# Mutating a minibinder against an NAD(FAD)-dependent dehydrogenase

The target was an NAD(FAD)-dependent dehydrogenase from Eubacteriales.

Target sequence: MMQREITCIGCPMGCNLIVQIENGEVVNVSGNSCKIGIDHAKKECTNPTRIVTTTFPVLNGIYPRVAVKTAEAIPKYKIEECMKALKDVAVTAPISRGDILFRNIVQTGINIVATQSVAKK

Starting binder sequence: SPYAGARFKLSAEGFKDEDLAKNYKETAKEQIKLAKEEGAKVTEEDDKYEVEIDENAPEYIPEIFAALQEQKENN

Computed backbone of the complex, before any changes:
Amino acid sequence: MMQREITCIGCPMGCNLIVQIENGEVVNVSGNSCKIGIDHAKKECTNPTRIVTTTFPVLNGIYPRVAVKTAEAIPKYKIEECMKALKDVAVTAPISRGDILFRNIVQTGINIVATQSVAKK
Amino acid sequence: SPYAGARFKLSAEGFKDEDLAKNYKETAKEQIKLAKEEGAKVTEEDDKYEVEIDENAPEYIPEIFAALQEQKENN
């Protein structure tokens, strides 16, 4: 179970809210004075982030593809856009684990990094 | 979607490099978490996974598994 304290900015009362989260879902909101505070807390707490992994084609590598991931979790609602942006990416060996292969994915400030090394042919 | 309702079999068996096999397993586990959130049905036995993609899942879900399968087939 995860708890977050947030200050409601959705109304002039500025209630301090306690939000309980289980399995990525808001299961309780307390400390609110109005329905606007509940809706605000749910939107803030239900905008989950995820690590995304995929593979890129590799030119001149001992393997034809390299596994990659987002360096940090990105907003879940951006994952589809992320995958579309990465669809046509190709990289050239050698690749070292940890190399940044795509920067600032879908305006998150988060990079795509290699999770494995691929030596040059 | 060309991948709606697709099934994927994921196993690190057959990799010649143990570091590659480990990376593949960890990557597959992360993708399975995403797929389950979008309704995938997963059967697991001894680090082998069979993943059935939900018919209504976003297209990126099966695309991730297709990429993993291609990685394995080419290594």
């Amino acid at each position: 179970m995860m708890q977050r304290e947030i200050t409601c900015i959705g109304c002039p009362m500025g209630c301090n809210l306690i939000v309980q989260i289980e399995n990525g879902e808001v299961v309780n909101v307390s400390g609110n004075s109005c329905k606007i505070g509940i809706d605000h807390a749910k939107k803030e707490c239900t905008n989950p982030t995820r690590i995304v992994t995929t593979t890129f084609p590799v030119l001149n590598g001992i393997y034809p593809r390299v596994a990659v991931k987002t360096a940090e979790a990105i907003p879940k609602y951006k994952i589809e856009e992320c995958m579309k942006a990465l669809k046509d990416v190709a990289v050239t060996a050698p690749i070292s684990r940890g190399d940044i292969l795509f920067r600032n994915i879908v305006q998150t400030g988060i990079n795509i990094v290699a999770t494995q090394s691929v030596a040059k042919k | 979607s060309p991948y709606a309702g697709a099934r994927f079999k994921l196993s690190a068996e057959g990799f010649k490099d143990e570091d590659l096999a480990k990376n593949y397993k960890e990557t597959a586990k992360e993708q399975i978490k995403l797929a389950k959130e979008e309704g995938a049905k997963v059967t697991e036995e001894d680090d082998k996974y069979e993943v059935e993609i939900d018919e209504n899942a976003p297209e990126y879900i099966p695309e991730i598994f297709a990429a993993l399968q291609e990685q394995k087939e080419n290594n």

Every structure and outcome below was predicted by computer, and none was measured at the bench.

## Round 1

Predicted engagement of the target by the Y60E+E63M variant waned. In the binder's second helix, an aromatic ring became an acid and an acid became hydrophobic. Neither design could be placed reliably on the target, so contacts could not explain the decline. The starting sequence remained the current lead.

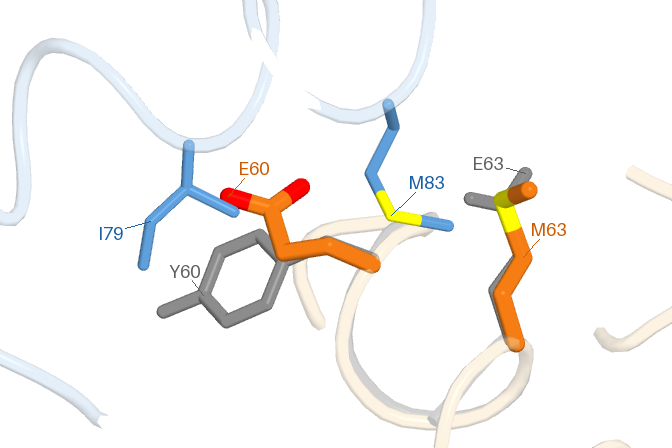
Y60E+E63M near target I79 and M83, with the old binder overlaid on the new pose, old side chains in gray, new ones in orange and target residues in blue. Throughout, dashed lines are the polar contacts of just the one model drawn; the text follows the consensus of the predictions, so the two can differ.

## Round 2

The modelled interaction between the target and the E37R+Y60V variant suffered. The pair reversed a charge in the first helix and put a small, branched side chain in the second. The binding geometry stayed too uncertain to interpret, and both mutations were dropped.

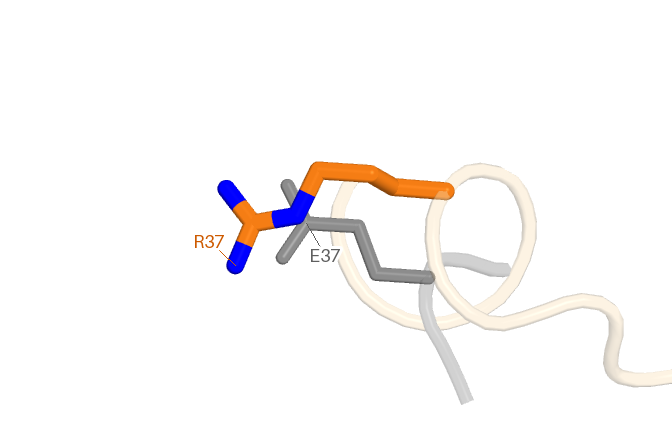
E37R, with the old binder overlaid on the new pose and no target residue near enough to draw.

## Round 3

For L20I+Y60N, predicted binding moved downward, and the pair was discarded. Again there was no trustworthy placement. All three variants so far had removed binder Y60, suggesting that its ring was useful, although each had also carried a second mutation.

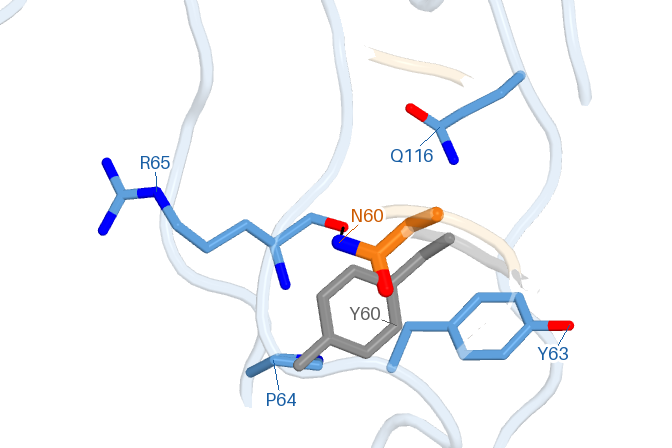
Y60N with target Y63, P64, R65 and Q116, the old binder overlaid on the new pose.

## Round 4

L20T+T27A improved predicted affinity, and the variant became the current lead. The binder now had a credible position, with A27 of its first helix resting against target strand residue T53 and T20 grazing target Y63 and Q116. The small alanine may have let the helix settle closer, but neither mutation was tested alone.

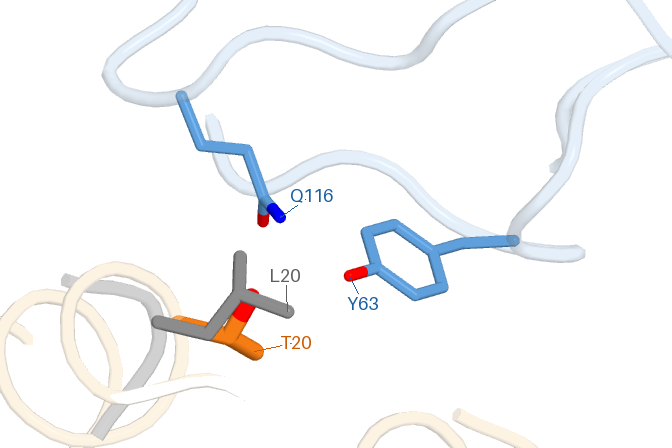
L20T beside target Y63 and Q116.

## Round 5

With E30I+K33D applied, computed binding was greatly enhanced, and both mutations were kept. Binder E30 had lain against target T53, whereas I30 reached target I51 as well. Position 33, also in the first helix, made no lasting contact in either form. Replacing a charge with a hydrocarbon beside the target's isoleucine was a plausible source of the gain, though the result belonged to the pair.

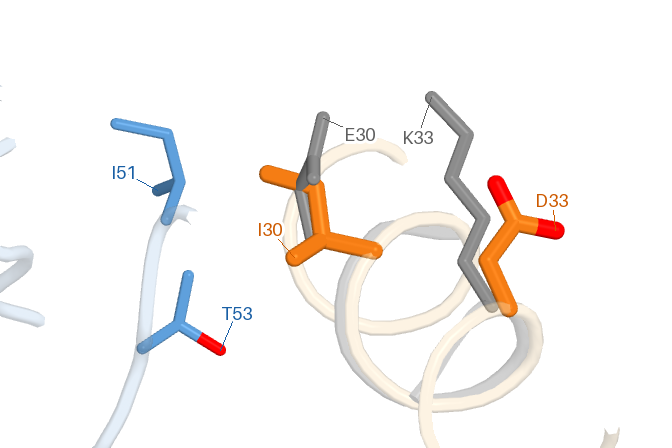
E30I+K33D with target I51 and T53.

## Round 6

D19E+Q71Y produced tighter predicted binding and was carried forward. In the second helix, Q71 had touched target T55 and hydrogen-bonded to target Q116. Y71 did both and also spread across target R65, V66 and A67, as a broad ring with a polar tip can.

Binder position 19 had no steady partner before or after. Elsewhere, binder N23 met target Q116, binder E37 met target R50, and the backbone of binder Y60 hydrogen-bonded to target E80. The ring's wider reach may have helped, but its effect was not isolated.

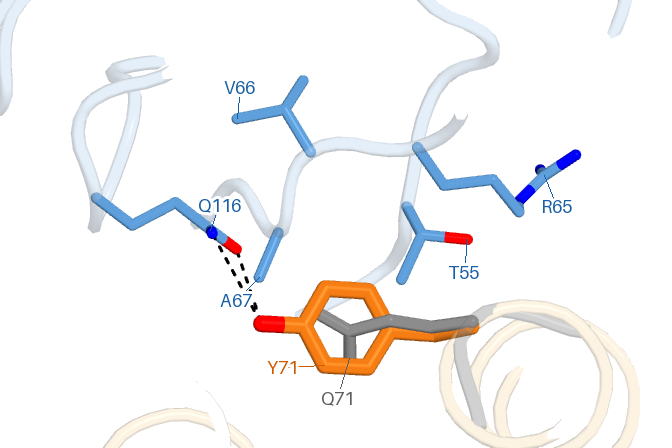
Q71Y among target T55, R65, V66, A67 and Q116.

## Round 7

Modelled engagement of the target by the A67S variant intensified, making it the current lead. The alanine, in the binder's second helix, had hydrogen-bonded to target T55 through its backbone. Serine retained that bond and added others to target T54 and T55, including the T55 backbone. In this background, a small hydroxyl probably suited the polar groups of the target strand, despite a lost contact between binder N23 and target T115.

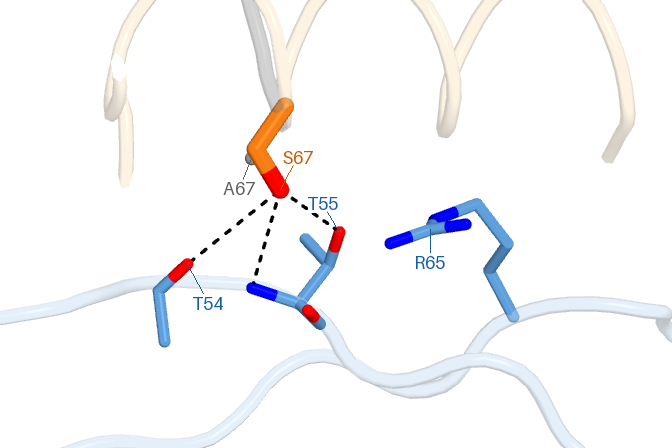
A67S with target T54, T55 and R65.

## Round 8

The predicted interaction suffered badly with N23R+N75L, and the pair was rejected. Binder N23 had hydrogen-bonded to target T115 and leaned on target Q116. R23 bonded to the T115 backbone but pressed against target R97, bringing positive charges together.

At the binder's C-terminus, L75 still touched target Y63 but lacked the asparagine's hydrogen bond to the backbone of target R65. Repulsion, the missing bond or both could have outweighed a new contact between binder N74 and target P64.

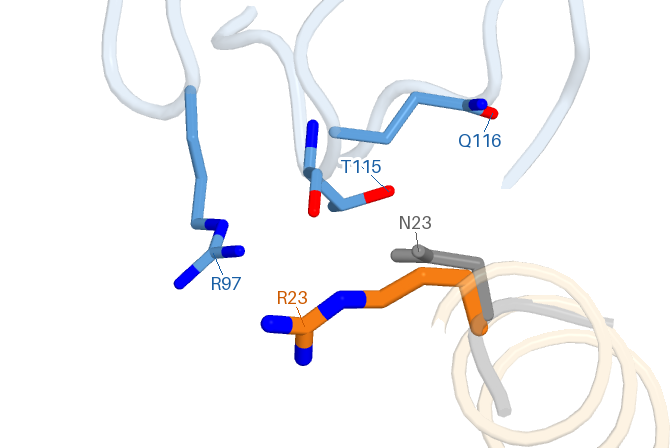
N23R with target R97, T115 and Q116.

## Round 9

For N23A+Q31N, computed binding moved upward, and the variant became the current lead. A23 gave up the hydrogen bond to target T115 but stayed against target Q116, while position 31 only brushed target T53 in either form.

The new contacts arose elsewhere on the first helix. Binder E19 reached target Q116 and hydrogen-bonded to the backbone of target S117, and binder E26 formed a salt bridge with target K69. Shortening the two side chains may have let their neighbors approach the target.

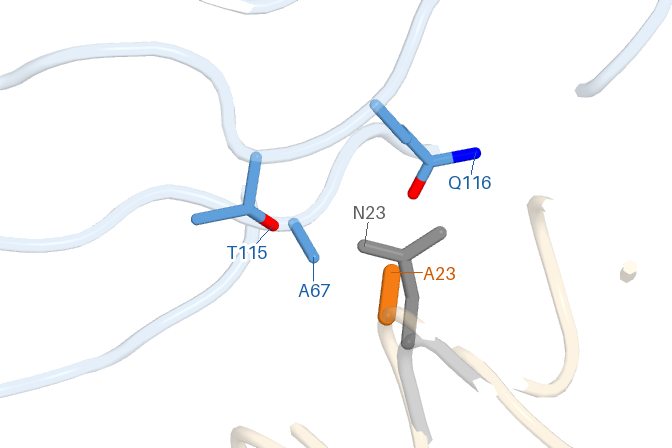
N23A with target A67, T115 and Q116.

## Round 10

T20P+S67A roughly maintained predicted affinity, so the current lead stood. P20 sat more fully against target Y63 than threonine had, while binder A67 lost the hydrogen bonds to target T54 and T55 and scarcely reached them. A gain may have offset a loss, or the serine's bonds may have mattered less in this background.

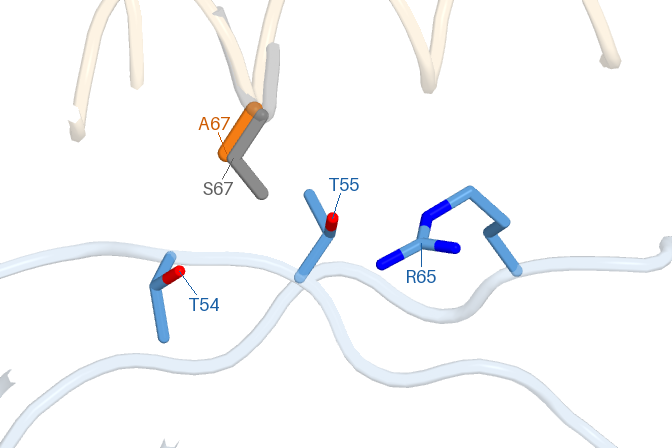
S67A with target T54, T55 and R65.

## Round 11

With E38S+E70Q applied, binding was expected to stay about level, and neither mutation was adopted. In the first helix, S38 lost the salt bridge to target K76. In the second, Q70 stayed against target R65 but traded a salt bridge for a hydrogen bond. These charge pairs apparently added little, as is common when water competes for them.

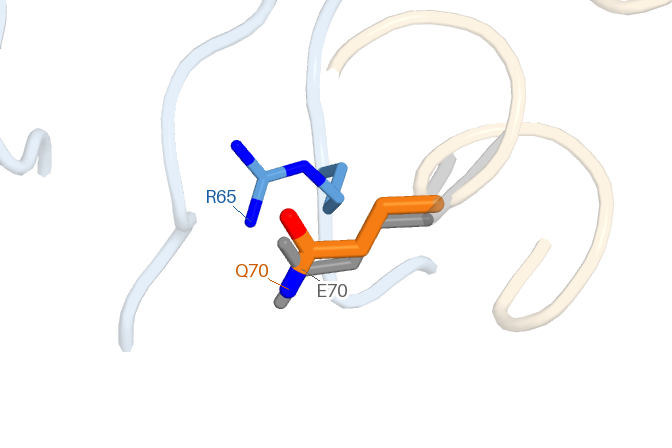
E70Q beside target R65.

## Round 12

E70D produced essentially unaltered binding in the prediction. The shorter acid preserved both the packing and the salt bridge with target R65, perhaps because arginine is flexible enough to adjust. The current lead kept E70.

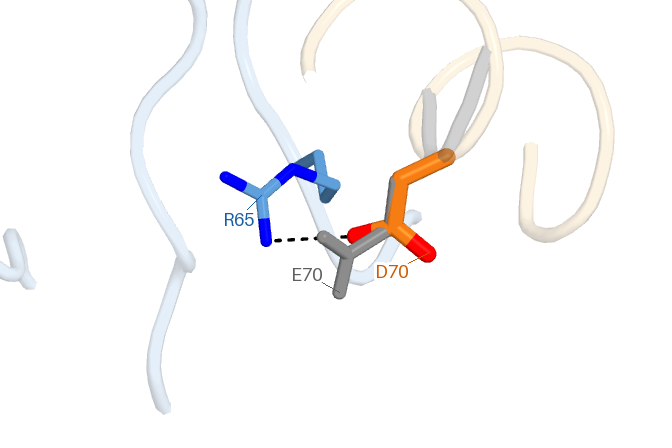
E70D beside target R65.

## Round 13

Predicted engagement by the I30S+N75I variant waned sharply, and it was set aside. S30 still touched target T53 but no longer reached target I51. I75, like leucine earlier, kept contact with target Y63 without bonding to the backbone of target R65. Both losses were plausible causes, and their shares could not be separated.

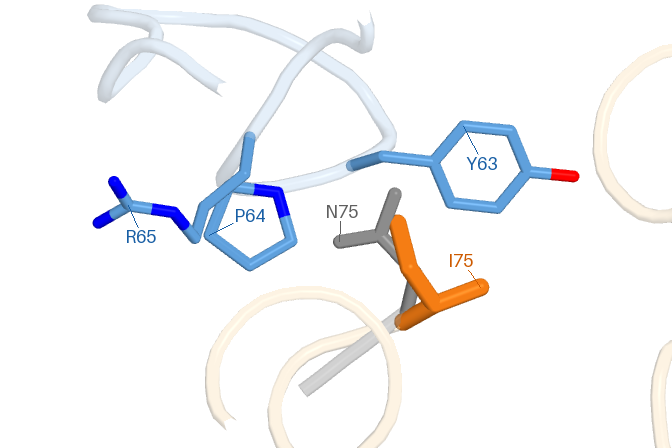
N75I with target Y63, P64 and R65.

## Round 14

The modelled interaction was largely unaffected by E70T, leaving the current lead in place. Threonine lay against target R65 without the glutamate's salt bridge. As a single mutation, it gave cleaner evidence than Round 11 that binder position 70 did not need a charge.

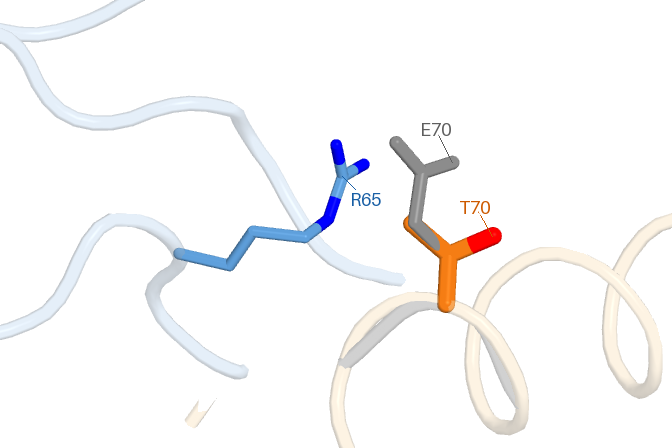
E70T beside target R65.

## Round 15

E19D+A27T worsened predicted affinity, and these two reversions were not kept. The shorter D19 lost the packing against target Q116 and S117 and the bond to the S117 backbone. The bulkier T27 only skimmed target T53 and A67, where alanine had nestled against T53. The salt bridge from binder E26 to target K69 also vanished, suggesting that the first helix sat less snugly.

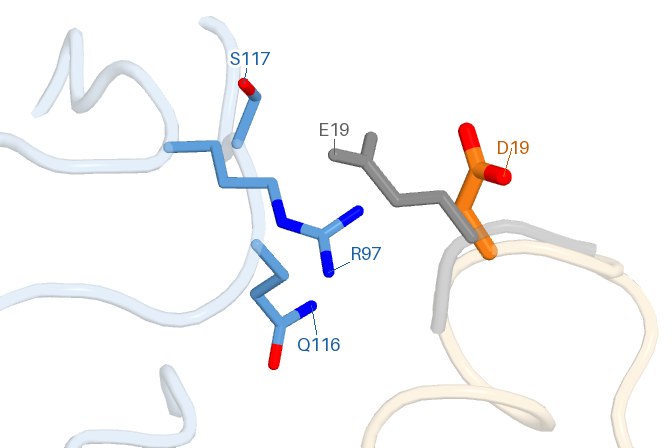
E19D with target R97, Q116 and S117.

## Round 16

T20N+E38G left computed affinity about the same and did not displace the current lead. Where threonine had made only glancing contact, N20 rested on target Y63 and hydrogen-bonded to target Q116. Binder N75 also gained packing against target R65, while G38 lost the salt bridge to target K76. These changes either balanced out or each mattered little.

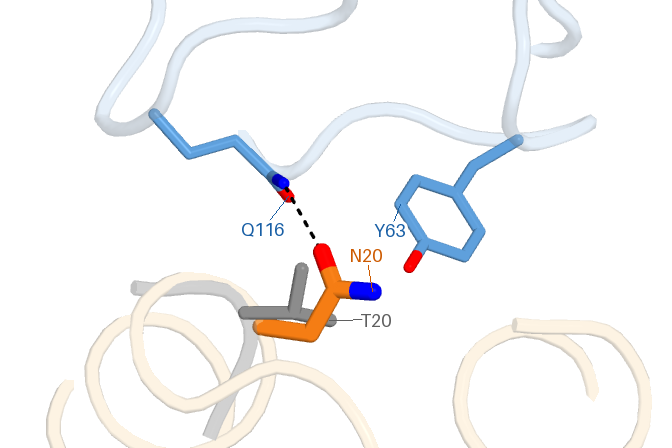
T20N beside target Y63 and Q116.

## The resulting design

The best design came from Round 9 and carried D19E+L20T+N23A+T27A+E30I+Q31N+K33D+A67S+Q71Y. Its predicted binding was far better than that of the start, and its interface was modelled with confidence.

Final binder sequence: SPYAGARFKLSAEGFKDEETAKAYKEAAKINIDLAKEEGAKVTEEDDKYEVEIDENAPEYIPEIFASLQEYKENN

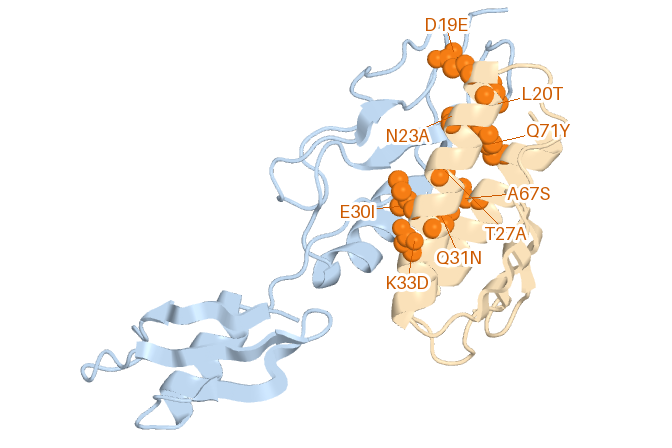
The whole final complex, with the target in pale blue, the binder in pale orange and side chains that differ from the start as orange spheres.

## What the predictions favored

The predictions favored two helices laid across the target's strands and nearby loops. On the first, the preferred combination was hydrophobic I30 against target I51 and T53, small A23 and A27 against target Q116 and T53, and an E19 long enough to reach target S117. All of these preferences were inferred from paired mutations.

On the second helix, the favored residues were a broad aromatic Y71 over target T55 and R65 to A67, and a small, polar S67 beside target T54 and T55, although alanine was tolerated there alongside T20P. Binder Y60, against target I79 and E80, also appeared worth keeping, as did the terminal N75 with its bond to the backbone of target R65.

Binder positions 20, 38 and 70 accepted several side chains, and the salt bridges at 38 and 70 seemed dispensable. The predictions disfavored variants that replaced binder Y60, placed a positive charge at 23 beside target R97, shortened 19 while enlarging 27, made 30 small and polar, or swapped the amide at 75 for a hydrocarbon.